The target is a Bromo domain-containing protein from Perkinsus.

Target sequence: MPDWERNEYRRLIQRICRHHKDVVEPFINPVPKNVPRYYDVISTPMDIGMIREKLDSFAYASRAEFEGDVRQMLSNAYLYNSPGEYVFERALEFHDLFNEQMNNTVAAVLEKAVQEEEAVMKTKRRRKA

Starting binder sequence: MKKLKKLTKYEEKIVERIEKMYEKLMEKLKDHPELQKDKERFYNLVGDSYIGWIAELESEKQRKLAMKELLVLFEKSVEKYEKAAKK

The predicted pose of the binder on its target:
């Protein structure tokens, strides 16, 4: 994953956290170990703190790996909590925000990648001709 | 339409199962419009975005695992909404 693309995903997470503090609050840190049965039900814990650490440490090789961790975090919330409960509803709100921001970010990332590829291809073809 | 171009026959069968579960649940929830609205939001957010993400996975093994997890997530969700409707 290019540095500029990873930085886009870091900024995406930062924007959501900065502008929607009430929505992200349940997901900022790992679920406390004393939450009843949580670690019996959830085999792959995930939180925003860990996602940010993995972005900062270059742990994601692709967009799909980054998205996978965000989806794991949300799936955990849907599996442990029930519809109408605070955390479940915050997960729906976060999911909506993430999809919206990710759609905009992916469109910009893909456009930049295509422009760079087209520029390279045009340079190579002109030299060959 | 773009989703159909990226899905295998196996993955399409899983999507069809999820769609049938969703339709059956929505009929059961017809007297609970708040739960229907919440489930519709869940279905649209989780289903479409998850399938789009799965189509970008490079490993066939990872795609199959992710589709199985999506199916399980929807099966568990159906159970929770049905319980909520009985209260």
């Amino acid at each position: 994953m290019p540095d500029w693309e990873r930085n886009e995903y870091r900024r995406l997470i930062q924007r959501i956290c900065r502008h929607h503090k009430d929505v992200v609050e349940p997901f900022i840190n790992p679920v406390p170990k004393n939450v009843p049965r949580y670690y019996d039900v959830i085999s792959t814990p995930m939180d925003i703190g860990m996602i940010r650490e993995k972005l900062d440490s270059f742990a994601y090789a692709s967009r799909a790996e980054f998205e996978g961790d965000v989806r794991q975090m949300l799936s955990n919330a849907y599996l442990y909590n029930s519809p109408g409960e605070y955390v479940f509803e915050r997960a729906l709100e976060f999911h909506d925000l993430f999809n919206e921001q990710m759609n905009n970010t992916v469109a910009a990332v893909l456009e930049k990648a295509v422009q760079e590829e087209e520029a390279v291809m045009k340079t190579k073809r002109r030299r060959k001709a | 339409m773009k989703k159909l171009k990226k899905l295998t026959k196996y993955e399409e069968k899983i999507v069809e199962r999820i769609e049938k579960m969703y339709e059956k649940l929505m009929e059961k929830l017809k007297d609970h419009p708040e739960l229907q609205k919440d489930k519709e939001r869940f279905y649209n957010l989780v289903g479409d975005s998850y399938i789009g993400w799965i189509a970008e996975l490079e490993s066939e093994k990872q795609r199959k695992l992710a589709m199985k997890e999506l199916l399980v997530l929807f099966e568990k969700s159906v159970e929770k909404y049905e319980k909520a409707a009985k209260k």

All structures and outcomes described here were computed from models of the interface rather than measured.

The first round changed the binder's Asp38 to Glu and Leu73 to His, and predicted binding was sharply reduced. Leu73, in helix 3, had rested against the target's Leu79, while Asp38, in helix 2, lay near the like-charged target residue Glu89. The variant could not be placed reliably, and neither swap could be blamed alone.

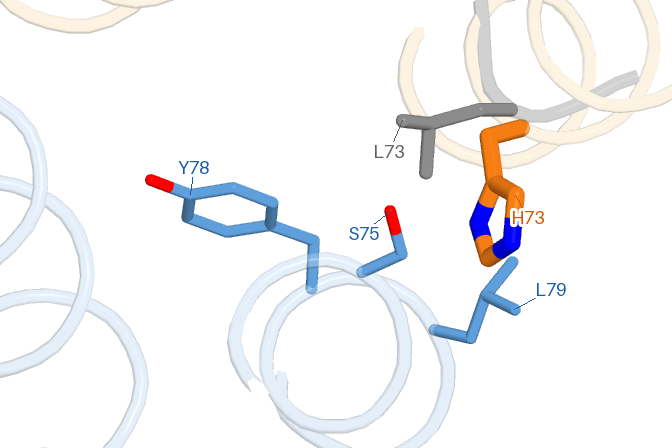
Leu73 to His, overlaid on the earlier pose near target Ser75, Tyr78 and Leu79, with the old side chain gray, the new one orange and target residues blue. Throughout, dashed lines are the polar contacts of just the one model drawn; the discussion ignores those that don't recur across predictions.

Swapping Gly52 to Lys and Glu60 to Pro left predicted binding essentially unchanged. Neither binder position made lasting contact with the target before or after, and the starting design remained the parent sequence.

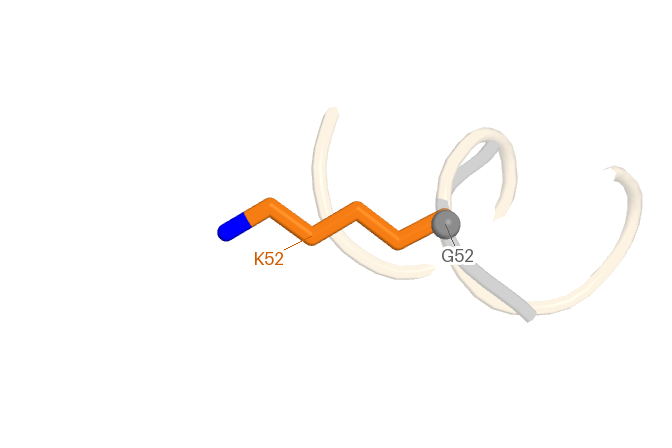
Gly52 to Lys, with no target residue close enough to draw.

With Leu73 to Trp alone, computed binding fell steeply. The leucine's contact with target Leu79 gave way to an uncertain binding mode. Tryptophan is also hydrophobic, so the likely problem was fitting its broad, rigid ring into a space suited to leucine.

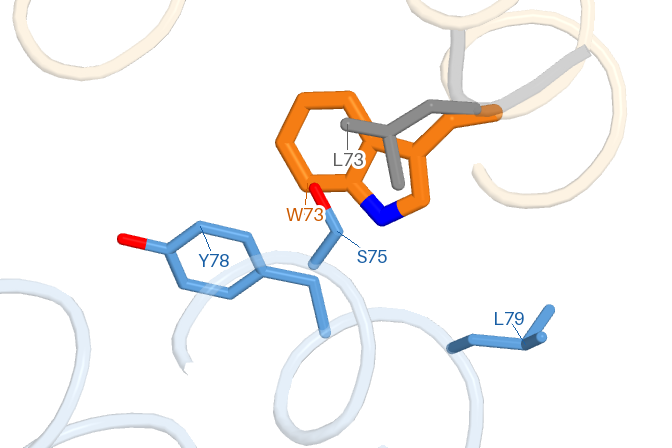
Leu73 to Trp beside target Ser75, Tyr78 and Leu79.

Next came Tyr50 to Asn and Leu65 to Gln, which improved predicted binding and gave a new parent sequence. In helix 2, Tyr50 had leaned on the target's Arg71, whereas the smaller asparagine hydrogen-bonded to it, as suits an amide facing a guanidinium group. Binder Leu45 gained a backbone hydrogen bond to target His95, although binder Arg41 lost its salt bridge to target Asp96. Position 65 stayed off the interface, making Asn50 the likelier contributor, but the swaps were not separated.

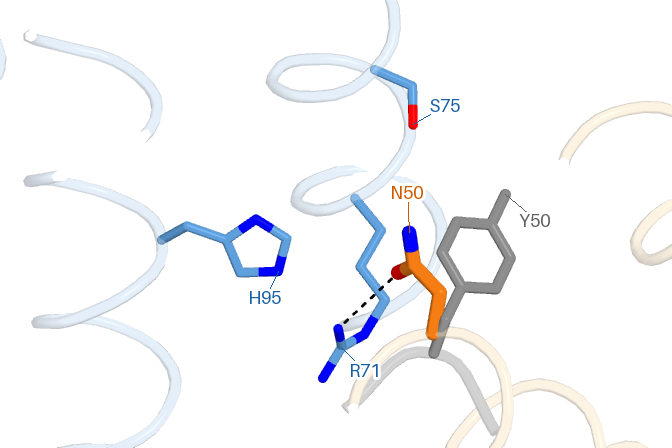
Tyr50 to Asn near target Arg71, Ser75 and His95.

Computed binding went up when Asp38 was changed to Ser, and this swap was carried forward. The neutral serine only grazed the target's Pro83 and Glu89, and the salt bridge from binder Arg41 to target Asp96 returned. Removing a negative charge beside Glu89 probably relieved repulsion.

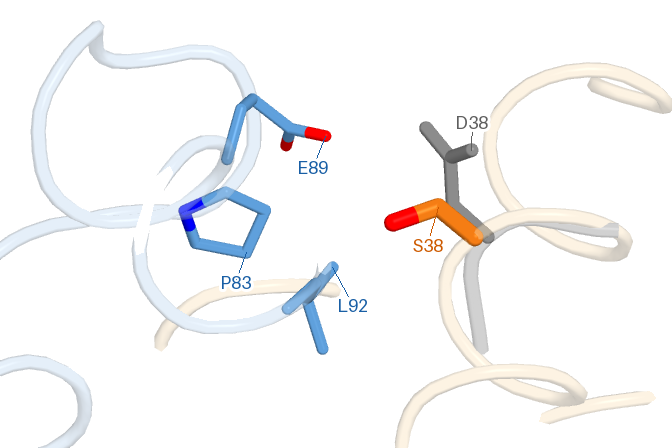
Asp38 to Ser near target Pro83, Glu89 and Leu92.

Lys39 to Tyr brought a large improvement in predicted binding and joined the parent sequence. Neither side chain at this helix 2 position consistently touched the target, and the only contact change was that binder Arg41 stopped resting on target Leu92. The contacts did not explain the gain.

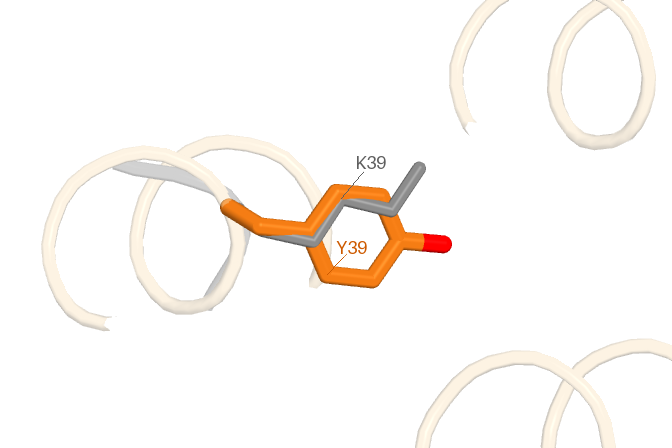
Lys39 to Tyr, with no target residue within drawing distance.

Changing Leu4 to Gly made no real difference to computed binding, and the swap was not kept. This loop near the binder's N-terminus had no persistent target contact in either form.

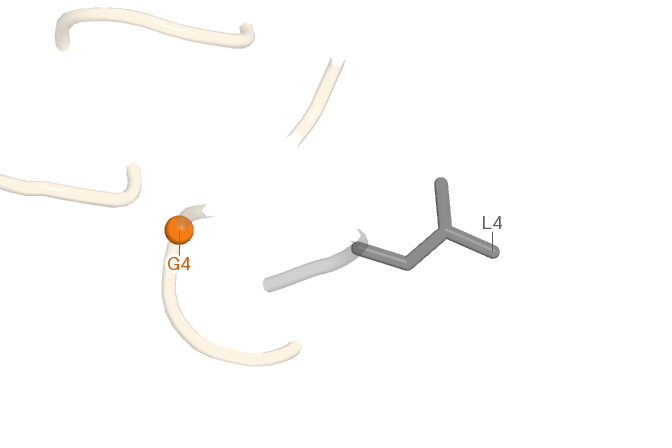
Leu4 to Gly, with the old binder overlaid on the new pose and no target residue near enough to show.

A round pairing Phe42 to Val with Lys80 to Arg greatly reduced predicted binding. The binder's Phe42, in helix 2, had covered a hydrophobic target patch formed by Tyr78, Phe88 and Leu92, and valine no longer reached Tyr78. In helix 3, Lys80 had hydrogen-bonded to the target backbone at Tyr78, Leu79 and Asn81, whereas arginine bonded at Leu79 and Tyr80. Binder Leu45 also lost its backbone hydrogen bond to target Asn99. Poorer coverage of the patch, the rearranged bonds, or both could have been responsible.

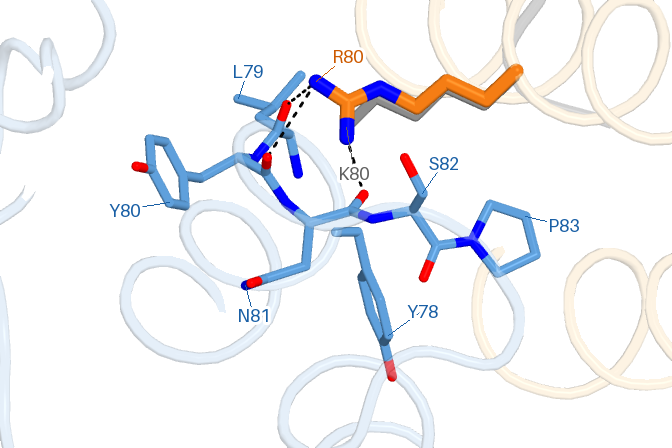
Lys80 to Arg beside the target stretch from Tyr78 to Pro83.

Predicted binding held level after Lys83 to Glu, a charge reversal in helix 3 with no stable target contact either way. Binder Asn50 lost its hydrogen bond to target Arg71, while binder Leu45 gained one through its backbone to target His95. The parent sequence stayed as it was.

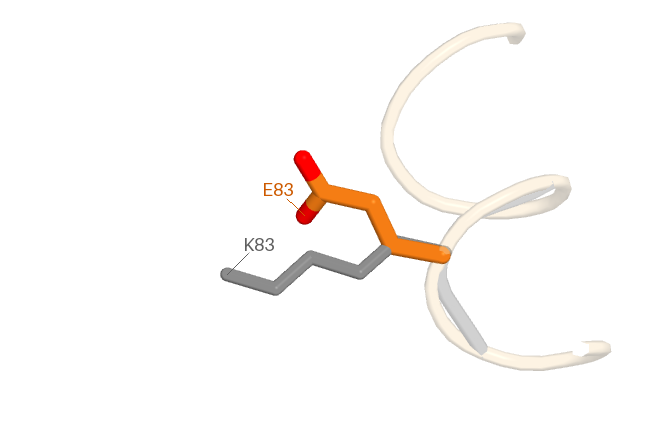
Lys83 to Glu, with no target residue close enough to appear.

When Phe42 to Ile was combined with Leu73 to Phe, computed binding went down markedly. Isoleucine still touched the target's Tyr78, Phe88 and Leu92, and Phe73 reached beyond target Leu79 to Ser75 and Tyr78. However, binder Leu45 lost its contacts with target Leu92 and Asn99, and binder Lys80 its bond to the target's Tyr78 backbone. A ring at 73 may have disturbed the fit, or isoleucine may have filled the patch less well.

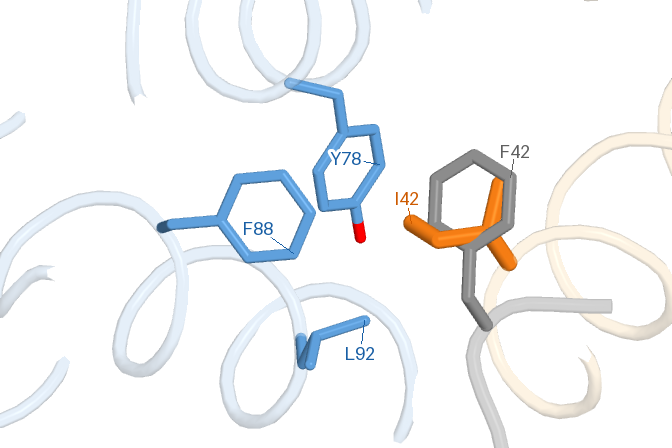
Phe42 to Ile against target Tyr78, Phe88 and Leu92.

Trp53 to Arg caused a large drop in predicted binding. This helix 2 tryptophan had lain across the target's Ala64, Glu67, Gly68 and Arg71 and hydrogen-bonded to the Ala64 backbone. Arginine gave up all of that and brought a positive charge close to Arg71, which also lost its bond to binder Asn50. Lost packing and repulsion probably both mattered.

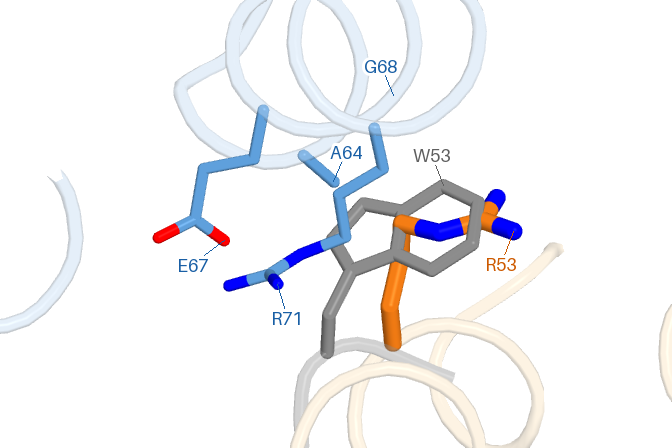
Trp53 to Arg near target Ala64, Glu67, Gly68 and Arg71.

Together, Leu57 to Ile, Ser77 to Val and Ala84 to Glu raised computed binding, and all three entered the parent sequence. Loop residue 57 lost a faint contact with target Ala64. In helix 3, where neither old residue had engaged the target, Val77 now brushed its Tyr78 and Phe88, and Glu84 its Ser82 and Pro83. Valine plausibly suited the edge of the aromatic patch, but the contacts were light and no swap could be credited individually.

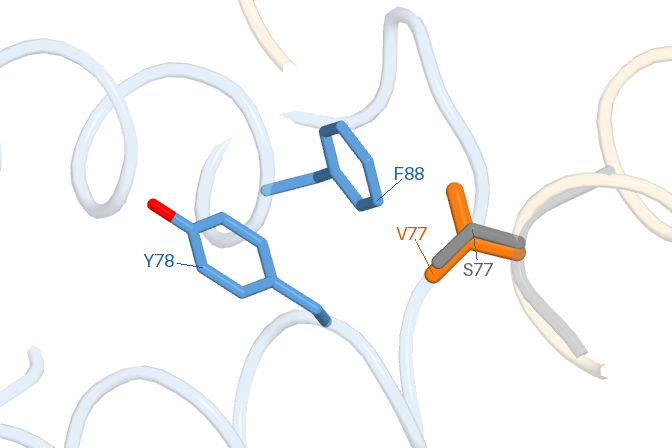
Ser77 to Val beside target Tyr78 and Phe88.

After Glu84 to Gln, predicted binding was about the same. Where glutamate had only skimmed the target, glutamine packed against its Pro83 and hydrogen-bonded to that residue's backbone. Binder Lys80 regained its bond to the target's Tyr78 backbone but lost packing on Leu79. The changes brought no net benefit, so Glu84 stayed.

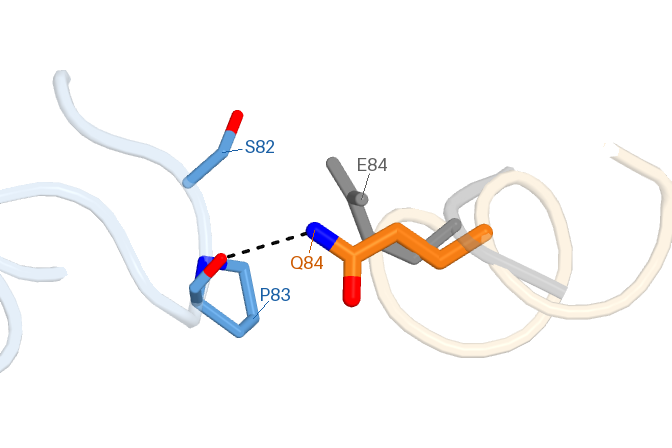
Glu84 to Gln near target Ser82 and Pro83.

The combination of Lys2 to Tyr, Trp53 to Leu and Lys76 to Glu lowered computed binding substantially. Leu53 left the tryptophan's site for the target's Asn99, Met102 and Asn103, suggesting a shifted pose, and binder Ser49 lost its hydrogen bond to target Arg71. Tyr2 made a new, glancing contact with target Leu110, while Glu76 rested on target Leu79 as lysine had. Losing the tryptophan was the likeliest cause, though it was not isolated here.

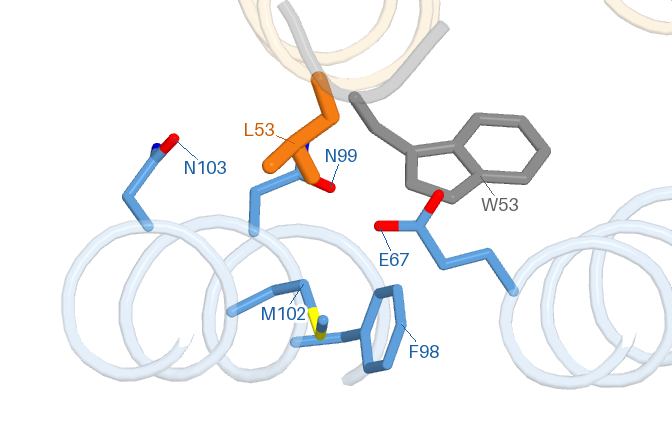
Trp53 to Leu, with the old binder overlaid on the new pose, near target Glu67, Phe98, Asn99, Met102 and Asn103.

Val46 to Ala with Glu56 to Gln, both in helix 2, left predicted binding much as it was and was not adopted. Valine had packed against the target's Tyr78 and His95, whereas alanine scarcely reached His95. Glutamine traded the salt bridge with target Arg63 for a hydrogen bond, but also removed a like-charge encounter with target Glu67. Losses and gains may have cancelled.

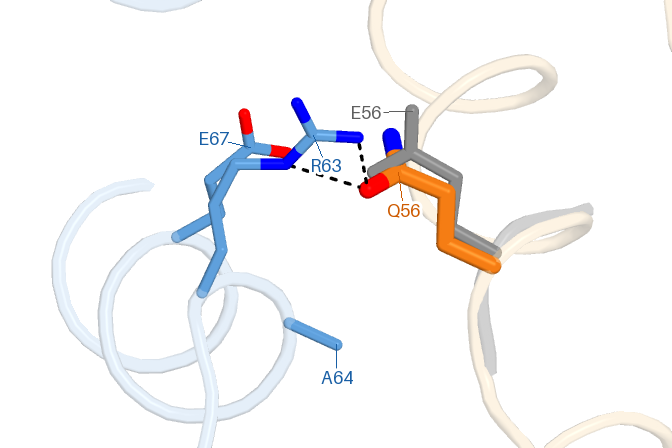
Glu56 to Gln near target Arg63, Ala64 and Glu67.

Predicted binding was strongly reduced by Trp53 to Ile. Of the tryptophan's target partners, isoleucine kept only Glu67, and binder Ser49 again lost its bond to target Arg71. Since isoleucine is uncharged and hydrophobic, the site apparently needed the indole's flat surface, its hydrogen-bond donor, or both.

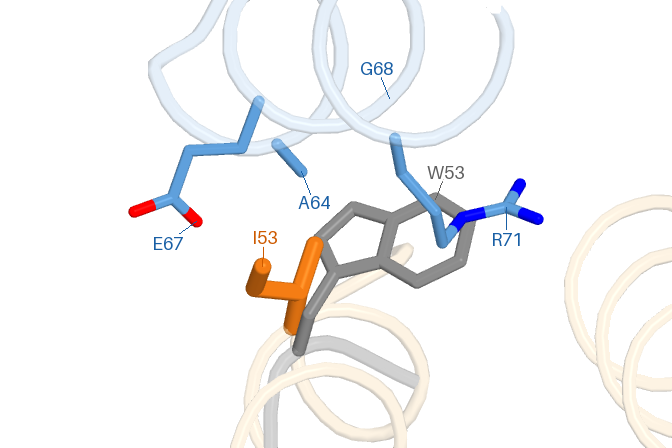
Trp53 to Ile near target Ala64, Glu67, Gly68 and Arg71.

The best design overall carried Ser38, Tyr39, Asn50, Ile57, Gln65, Val77 and Glu84. Its interface was confidently modelled, and its predicted binding was much improved over the start.

Final binder sequence: MKKLKKLTKYEEKIVERIEKMYEKLMEKLKDHPELQKSYERFYNLVGDSNIGWIAEIESEKQRKQAMKELLVLFEKVVEKYEKEAKK

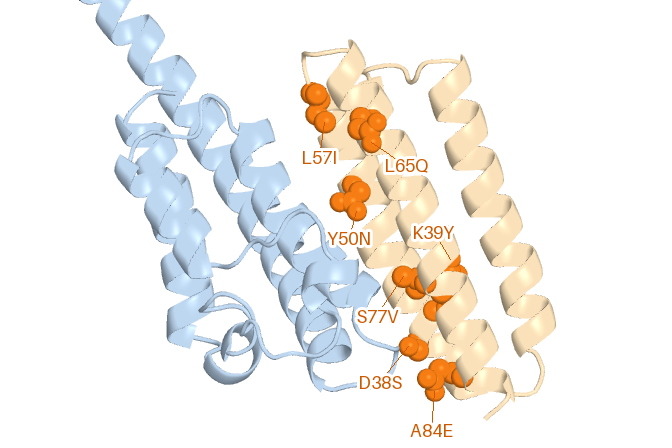
The whole final complex, with the target pale blue, the binder pale orange and side chains that differ from the start as orange spheres.

Against this target, the predictions favor a binder that keeps Trp53 across the target's Ala64 to Arg71 surface, Phe42 on its Tyr78, Phe88 and Leu92 patch, and Leu73 against its Leu79. Around these, the modelled interface uses hydrophobic Leu45 against target Leu92, small polar Ser49 and Asn50 to hydrogen-bond with target Arg71, and Lys80 to reach the target backbone at Leu79 and Asn81. A small neutral residue is preferred at binder position 38 and, for unexplained reasons, tyrosine at 39, while 46, 56 and 84 appear more forgiving. The predictions argue against replacing Trp53, putting bulky rings at 73 or placing an acid beside target Glu89. They also disfavor smaller branched residues at 42, though these were only tried alongside other swaps.